# Side-chain replacements in a minibinder against DsrE

The target was the bacterial sulfur reduction protein DsrE.

Target sequence: MAKKKILSVLSHTEYGNLEDSDIGLFASAFAPVAGSQVTILLAGDAVNYGVRGQEGTGIEIAGGKVQPGFLIETDIRSVQQANIPVYAFTEDLAERGIEASELVEGIETISRKEYGRFVDRFDTVWNW

Starting binder sequence: DEAFFDAVLDLLDALNDLKNAIYDPYSSRRELRRRKRELRRSFRDFRRAYRELRRSDPDEAAKYREIARRLVQMYRRAMAAANQ

Computed backbone of the complex, before any changes:
């Protein structure tokens, strides 16, 4: 079975505020279980998911349940431990006053100017 | 087991396609109808695959019960949004 390379862009909610971010992380964490290769790109308000030390509510990740009260960065660390690379747009971080040094270690940054070349590496793009 | 995973990936693809069509101001009514039909088909295939997993390997299927419930919720919400 050929591995599908998926770029999963997390940026905003369409059906409701909190559940859309939950859904994007769920889909991103599940796809490798099914044999796909996944890369996460944090865009817009979702770049806040990458900031260290934030307290948040629990988030359910595919294959398991994150206990309530875990830090939001724990969810990002969990997907990184599953070999899912995480990127964030440089410009979106800057718009929100977030320095790269504030991000969970291992999160790469990429300019929106590079997006077209970046997306060419993948077979499909999900937007959540 | 592989059939179930493939059906879930197809469903997620169709959910994402419909979501994007709903919120793209340039999407035609024809495109929206096409994405709705594709999502319905993917959902039927997912339900069939999960029923087959429950029959053939009930312990494995139980591991994905909450996942399956959430996918039903995502499907219902996407269709509700598309019909408004």
């Amino acid at each position: 079975m050929a591995k599908k390379k998926i770029l999963s862009v997390l940026s905003h909610t369409e059906y409701g505020n909190l559940e859309d971010s939950d859904i994007g992380l769920f889909a991103s964490a599940f796809a490798p279980v099914a044999g796909s290769q996944v890369t996460i790109l944090l865009a817009g308000d979702a770049v806040n998911y990458g900031v260290r030390g934030q307290e948040g509510t629990g988030i359910e990740i595919a294959g398991g349940k994150v206990q309530p009260g875990f830090l939001i960065e724990t969810d990002i660390r969990s997907v990184q431990q599953a070999n899912i690379p995480v990127y964030a747009f440089t410009e979106d971080l800057a718009e929100r006053g977030i320095e790269a040094s504030e991000l969970v270690e291992g999160i790469e940054t990429i300019s929106r100017k590079e997006y077209g070349r970046f997306v060419d590496r993948f077979d499909t793009v999900w937007n959540w | 087991d592989e059939a179930f995973f493939d059906a879930v990936l197809d469903l997620l693809d169709a959910l994402n396609d419909l979501k994007n069509a709903i919120y793209d101001p340039y999407s035609s009514r024809r495109e929206l109808r096409r994405r709705k039909r594709e999502l319905r088909r993917s959902f039927r295939d997912f339900r069939r695959a999960y029923r087959e997993l429950r029959r053939s390997d009930p312990d494995e299927a139980a591991k994905y019960r909450e996942i399956a419930r959430r996918l039903v919720q995502m499907y219902r919400r996407a269709m509700a949004a598309a019909n408004q």

All structures and effects on binding were inferred by computational prediction, and none was measured.

## 1. R to Q at position 77

Replacing R with Q at binder position 77 was expected to leave binding about as it was. Neither side chain, on helix 3, held a steady contact with the target. The starting design remained the template, the running best against which each mutant was compared.

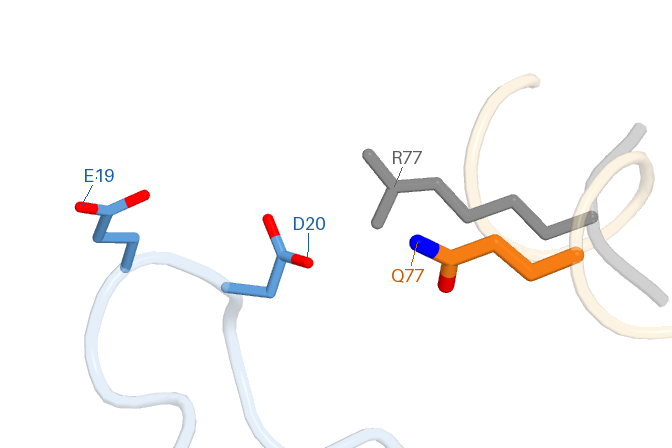
R to Q at binder position 77 near target E19 and D20, with the old side chain gray, the new one orange and target residues blue. These views use one predicted model apiece and draw its polar contacts as dashes; the discussion ignores those that don't recur across predictions.

## 2. F to D at position 5

For F to D at position 5, the prediction was little difference. On binder helix 1, F5 lay against target F30, V33 and A34, while D5 reached only A34. The contacts did not explain why trading a ring for a charge cost so little. The template was unchanged.

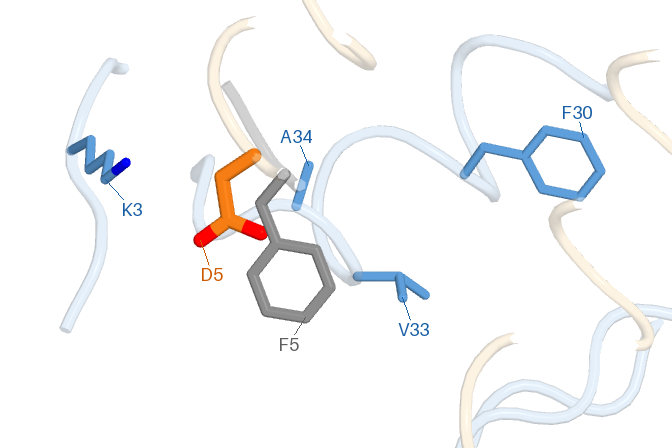
F to D at position 5, with target K3, F30, V33 and A34.

## 3. A to M at position 81

The mutant with A to M at position 81 was predicted to bind about as well as the template. Near the end of binder helix 3, even the longer methionine found no lasting partner on the target. It was not retained.

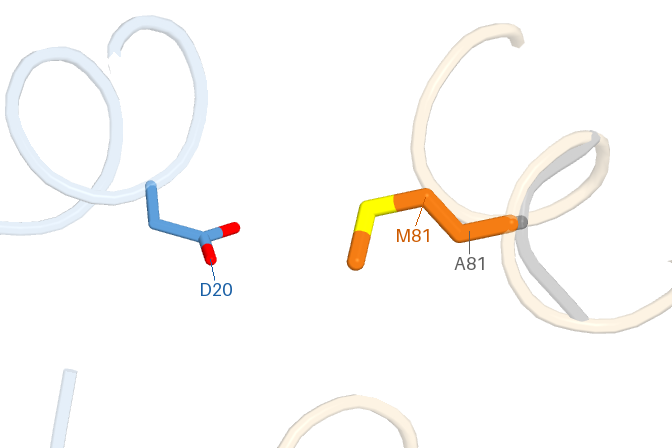
A to M at position 81 near target D20, with the old binder laid onto the new pose.

## 4. L to W at position 12

L to W at position 12 was computed to be highly unfavorable for binding. The binder's L12, on helix 1, had rested against target A27 and W126, but the mutant could not be placed reliably. The rigid indole was probably too bulky for this site, and leucine stayed.

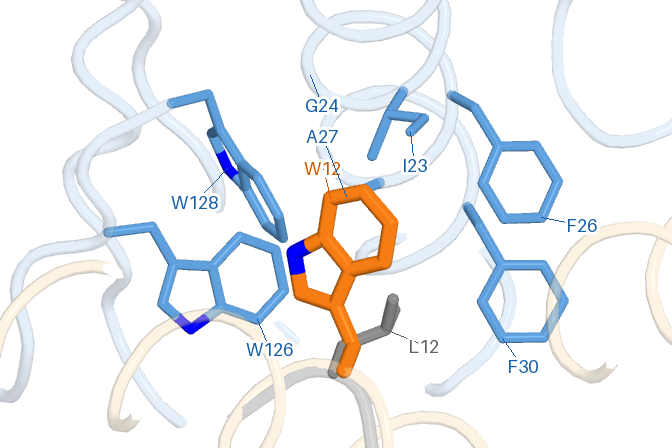
L to W at position 12, with the mutant laid onto the earlier pose beside target F26, A27, F30, W126 and W128.

## 5. L to M at position 12

When L to M at position 12 was examined, the prediction was no real effect on binding. The binder's M12 kept target A27 and W126 and also reached F26 and F30. A flexible nonpolar chain apparently fitted where tryptophan had not, but the wider contact brought no advantage, and the template stood.

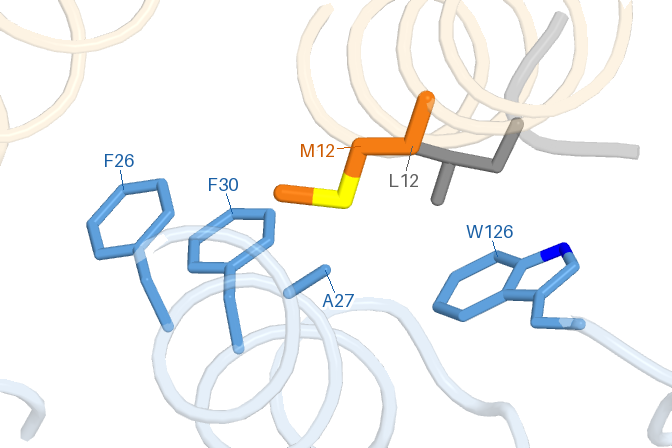
L to M at position 12, with target F26, A27, F30 and W126.

## 6. D to E at position 6

Given D to E at position 6, the binder was predicted to bind much as before. Neither acidic residue on helix 1 engaged the target steadily. Elsewhere, binder L71 met target F26, without evident benefit. The replacement was set aside.

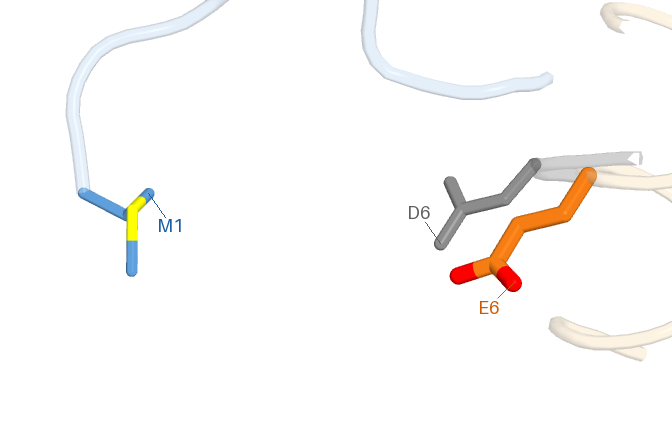
D to E at position 6, with target M1.

## 7. L to S at position 9

L to S at position 9 was expected to weaken binding greatly. On binder helix 1, L9 had covered target A31 and A34, and with serine no dependable arrangement of the complex emerged. A small polar residue presumably could not bury those methyl groups as leucine did. L9 was kept.

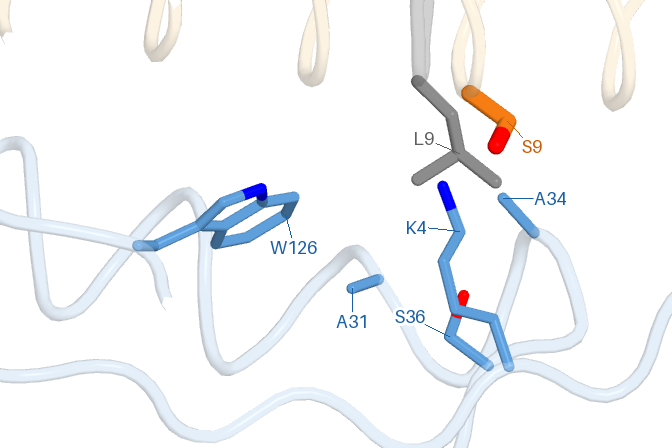
L to S at position 9, with target K4, A31, A34, S36 and W126.

## 8. L to P at position 12

For L to P at position 12, the predicted verdict was much worse. The binder's position on the target became uncertain. Proline lacks the amide hydrogen that a helix needs, so it may have distorted helix 1 as well as removing leucine's packing against target A27 and W126. The mutant was discarded.

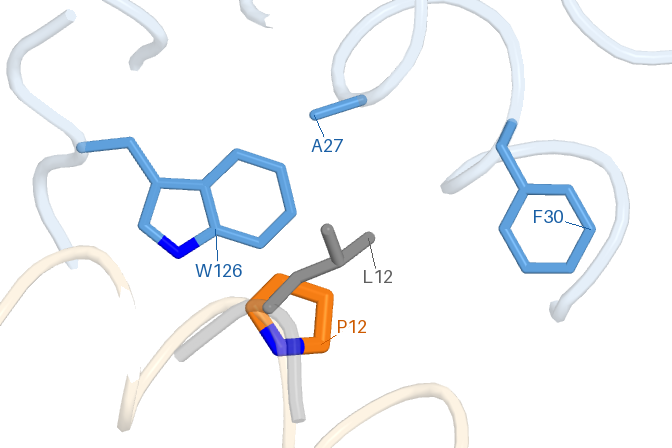
L to P at position 12, with the mutant laid onto the earlier pose beside target A27, F30 and W126.

## 9. A to L at position 81

The mutant with A to L at position 81 bound about as well in the prediction. Like methionine, leucine here formed no stable contact with the target. Binder L71 again touched target F26, and the starting design remained the template.

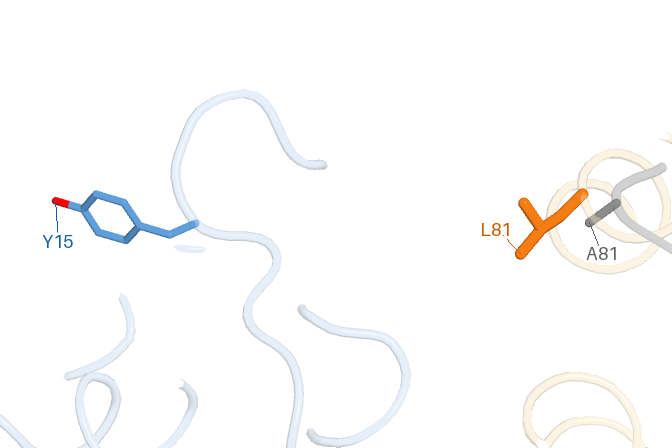
A to L at position 81, with target Y15.

## 10. I to M at position 67

I to M at position 67 was computed to be highly favorable for binding. On binder helix 3, I67 had touched only target F30, whereas M67 spanned F30 and V33. Binder L12 and L71 also gained contact with target F30, and binder M74 with target A27, although binder F5 lost target V33.

The longer, unbranched chain seemed to let both helices settle around the target's nonpolar surface. This mutant became the template.

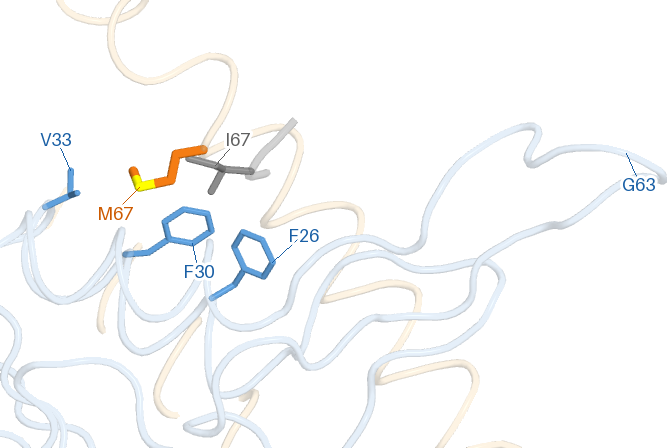
I to M at position 67, with target F26, F30, V33 and G63.

## 11. R to Q at position 77

R to Q at position 77 was examined again, now alongside M67, and was predicted to enhance binding. In this template, binder R77 formed a salt bridge with target E14, packed against I23 and hydrogen-bonded to the S21 backbone. Q77 kept the backbone bond but lay against target D20 and S21 instead. New hydrogen bonds joined binder R70 to target S21 and binder Q73 to the backbone of target E19.

The shorter, neutral amide may have allowed helix 3 to fit this loop better, outweighing the lost salt bridge. A replacement that was neutral earlier thus mattered once the position was engaged. The double mutant became the template.

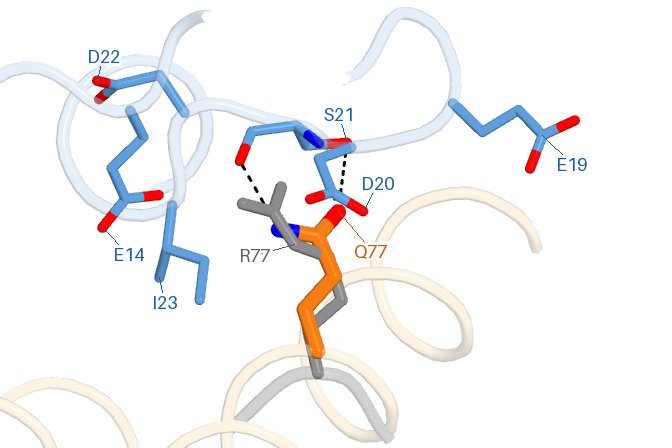
R to Q at position 77, with target E14, E19, D20, S21, D22 and I23.

## 12. F to I at position 5

Given F to I at position 5, the binder was predicted to bind less well. In this template, binder F5 touched target V33 and A34, but I5 reached only A34. Binder V8 also lost target A34, and binder L9 lost target A31.

Aspartate had shed V33 without penalty in the starting design, so the neighbors' losses or the different template were likelier causes. F5 stayed.

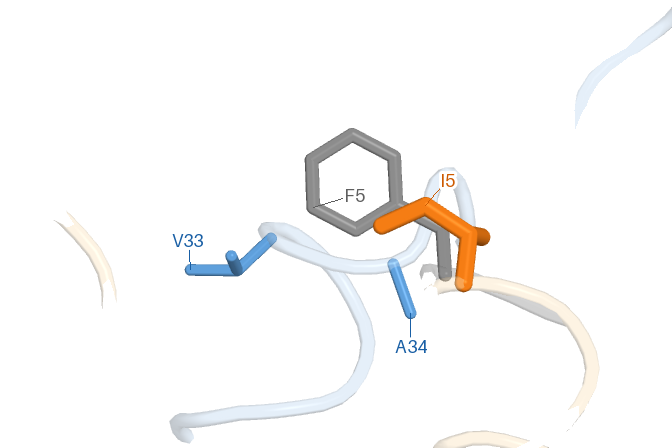
F to I at position 5, with target V33 and A34.

## 13. L to A at position 15

L to A at position 15 was expected to weaken binding sharply. On binder helix 1, L15 leaned on target W128, which alanine scarcely reached. Binder L12 lost target F30, and the hydrogen bonds from binder R70 and Q73 disappeared. Leucine against the indole appeared to brace the wider interface, and it was kept.

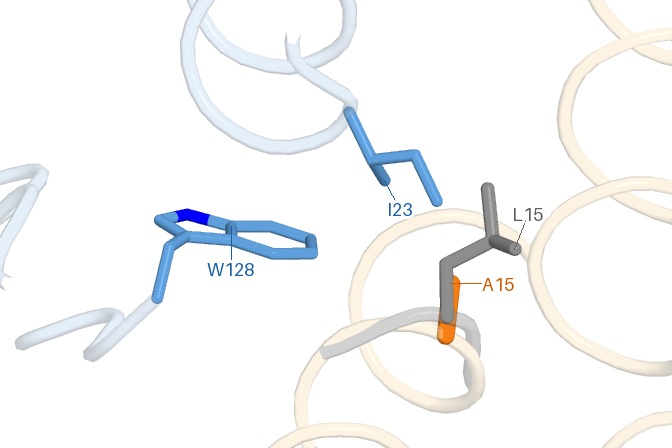
L to A at position 15, with target I23 and W128.

## 14. L to W at position 9

For L to W at position 9, the predicted verdict was worse. The binder's W9 kept target A34 and gave up A31, reaching instead to K4, I6 and W126. Binder F5 and V8 both came away from target A34. With serine also disfavored, the site seemed to need a nonpolar residue of moderate size. The template was unchanged.

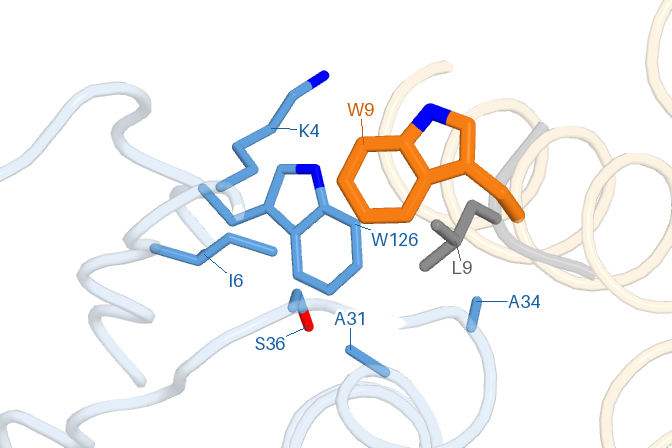
L to W at position 9, with target K4, I6, A31, A34, S36 and W126.

## 15. L to F at position 71

The mutant with L to F at position 71 was predicted to bind far worse. On binder helix 3, L71 touched target F30, while F71 touched both F26 and F30, and the binder shifted. Its V8 and Y64 moved onto target F30, but its V8 lost target A34 and its L12 lost target F30 and A31. The larger ring probably pushed helix 1 out of place. Leucine was retained.

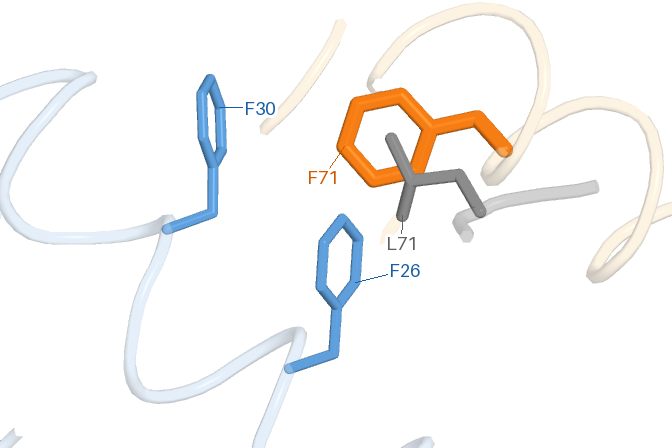
L to F at position 71, with target F26 and F30.

## 16. V to M at position 8

V to M at position 8 was computed to be roughly neutral for binding. Both residues, on binder helix 1, rested against target A34, and the extra length found no further partner. The template kept valine.

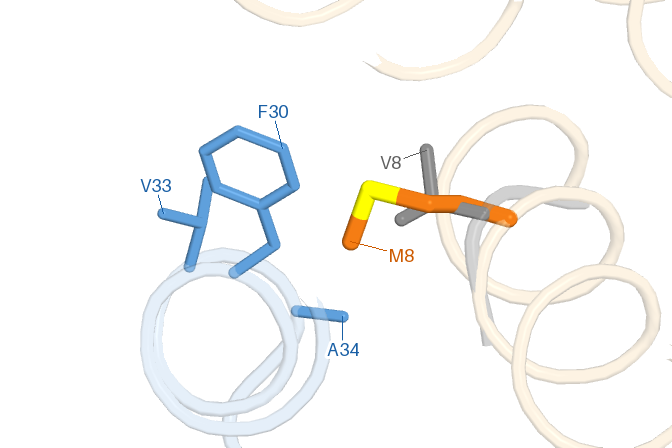
V to M at position 8, with target F30, V33 and A34.

## 17. M to A at position 67

When M to A at position 67 was examined, the prediction was a large reduction in binding. The binder's A67 touched target F26 and F30 but lost V33, and the binder moved. As in the F71 mutant, its V8 and Y64 met target F30, while its V8 left target A34 and its L12 left target F30 and A31. Binder L71 gained target F26.

Since isoleucine had also missed target V33, methionine's reach appeared to hold the favored orientation. M67 stayed.

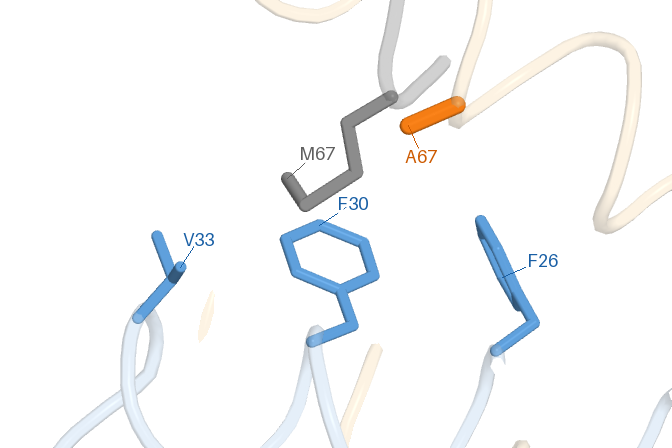
M to A at position 67, with target F26, F30 and V33.

## 18. Y to M at position 64

Given Y to M at position 64, the binder was predicted to bind much the same. On helix 3, methionine took over tyrosine's contact with target V33, suggesting that a ring was not required. The bond from binder Q73 to the backbone of target E19 was lost at no apparent cost. The template stood.

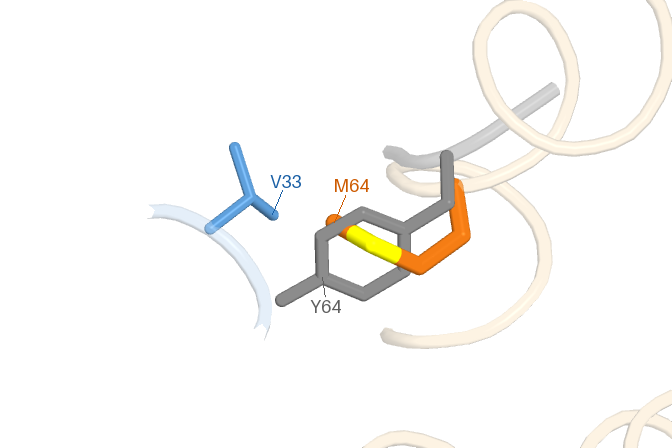
Y to M at position 64, with target V33.

## 19. A to L at position 78

A to L at position 78 was expected to leave binding essentially unchanged. On binder helix 3, A78 only grazed target I23, whereas L78 packed against it. Binder N20 gained a hydrogen bond to the backbone of target N127, while binder Q73 lost its bond to target E19. The replacement was not adopted.

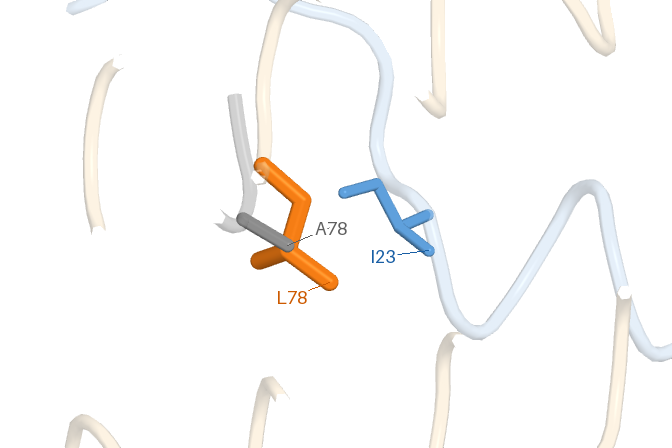
A to L at position 78, with target I23.

## The resulting design

The best design carried I to M at position 67 and R to Q at position 77. It was predicted to bind far better than the starting design, with a confidently modelled interface.

Final binder sequence: DEAFFDAVLDLLDALNDLKNAIYDPYSSRRELRRRKRELRRSFRDFRRAYRELRRSDPDEAAKYREMARRLVQMYRQAMAAANQ

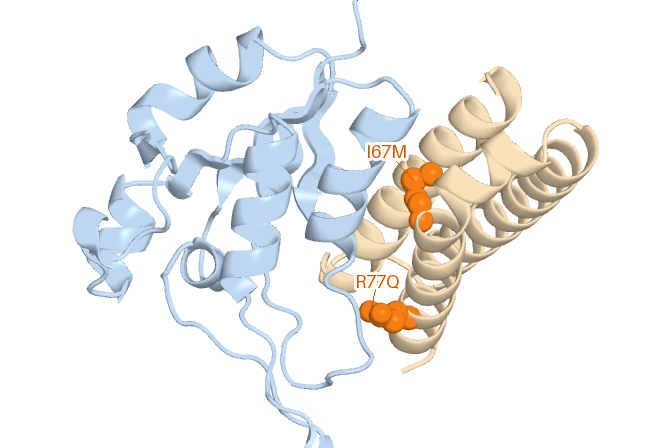
The whole final complex, with the target pale blue, the binder pale orange and the side chains that differ from the start as orange spheres.

## What the predictions favored against DsrE

The predictions favored close nonpolar packing over target A27, F30, A31, V33, A34, W126 and W128. On binder helix 1, this meant leucine at 9 and 15, leucine or methionine at 12, and phenylalanine over isoleucine at 5. On helix 3, it meant a long, flexible methionine at 67 and leucine at 71, with M74 also covering target I23, F26, A27 and F30.

Polar contacts bordered this core. With M67 present, glutamine at binder position 77 was preferred to arginine beside target D20 and S21. Binder D13 paired with target K4, binder K19 with target E14, and binder N16 with the backbone of target N127, though these positions were never varied. The replacements tried at binder positions 6, 8, 64, 78 and 81 mattered little.

The changes to avoid were larger rings at binder positions 9, 12 and 71, small residues at 9, 15 and 67, and proline at 12. Added contacts alone did not improve predicted binding, and they were unfavorable when they came at the expense of the neighbors' packing.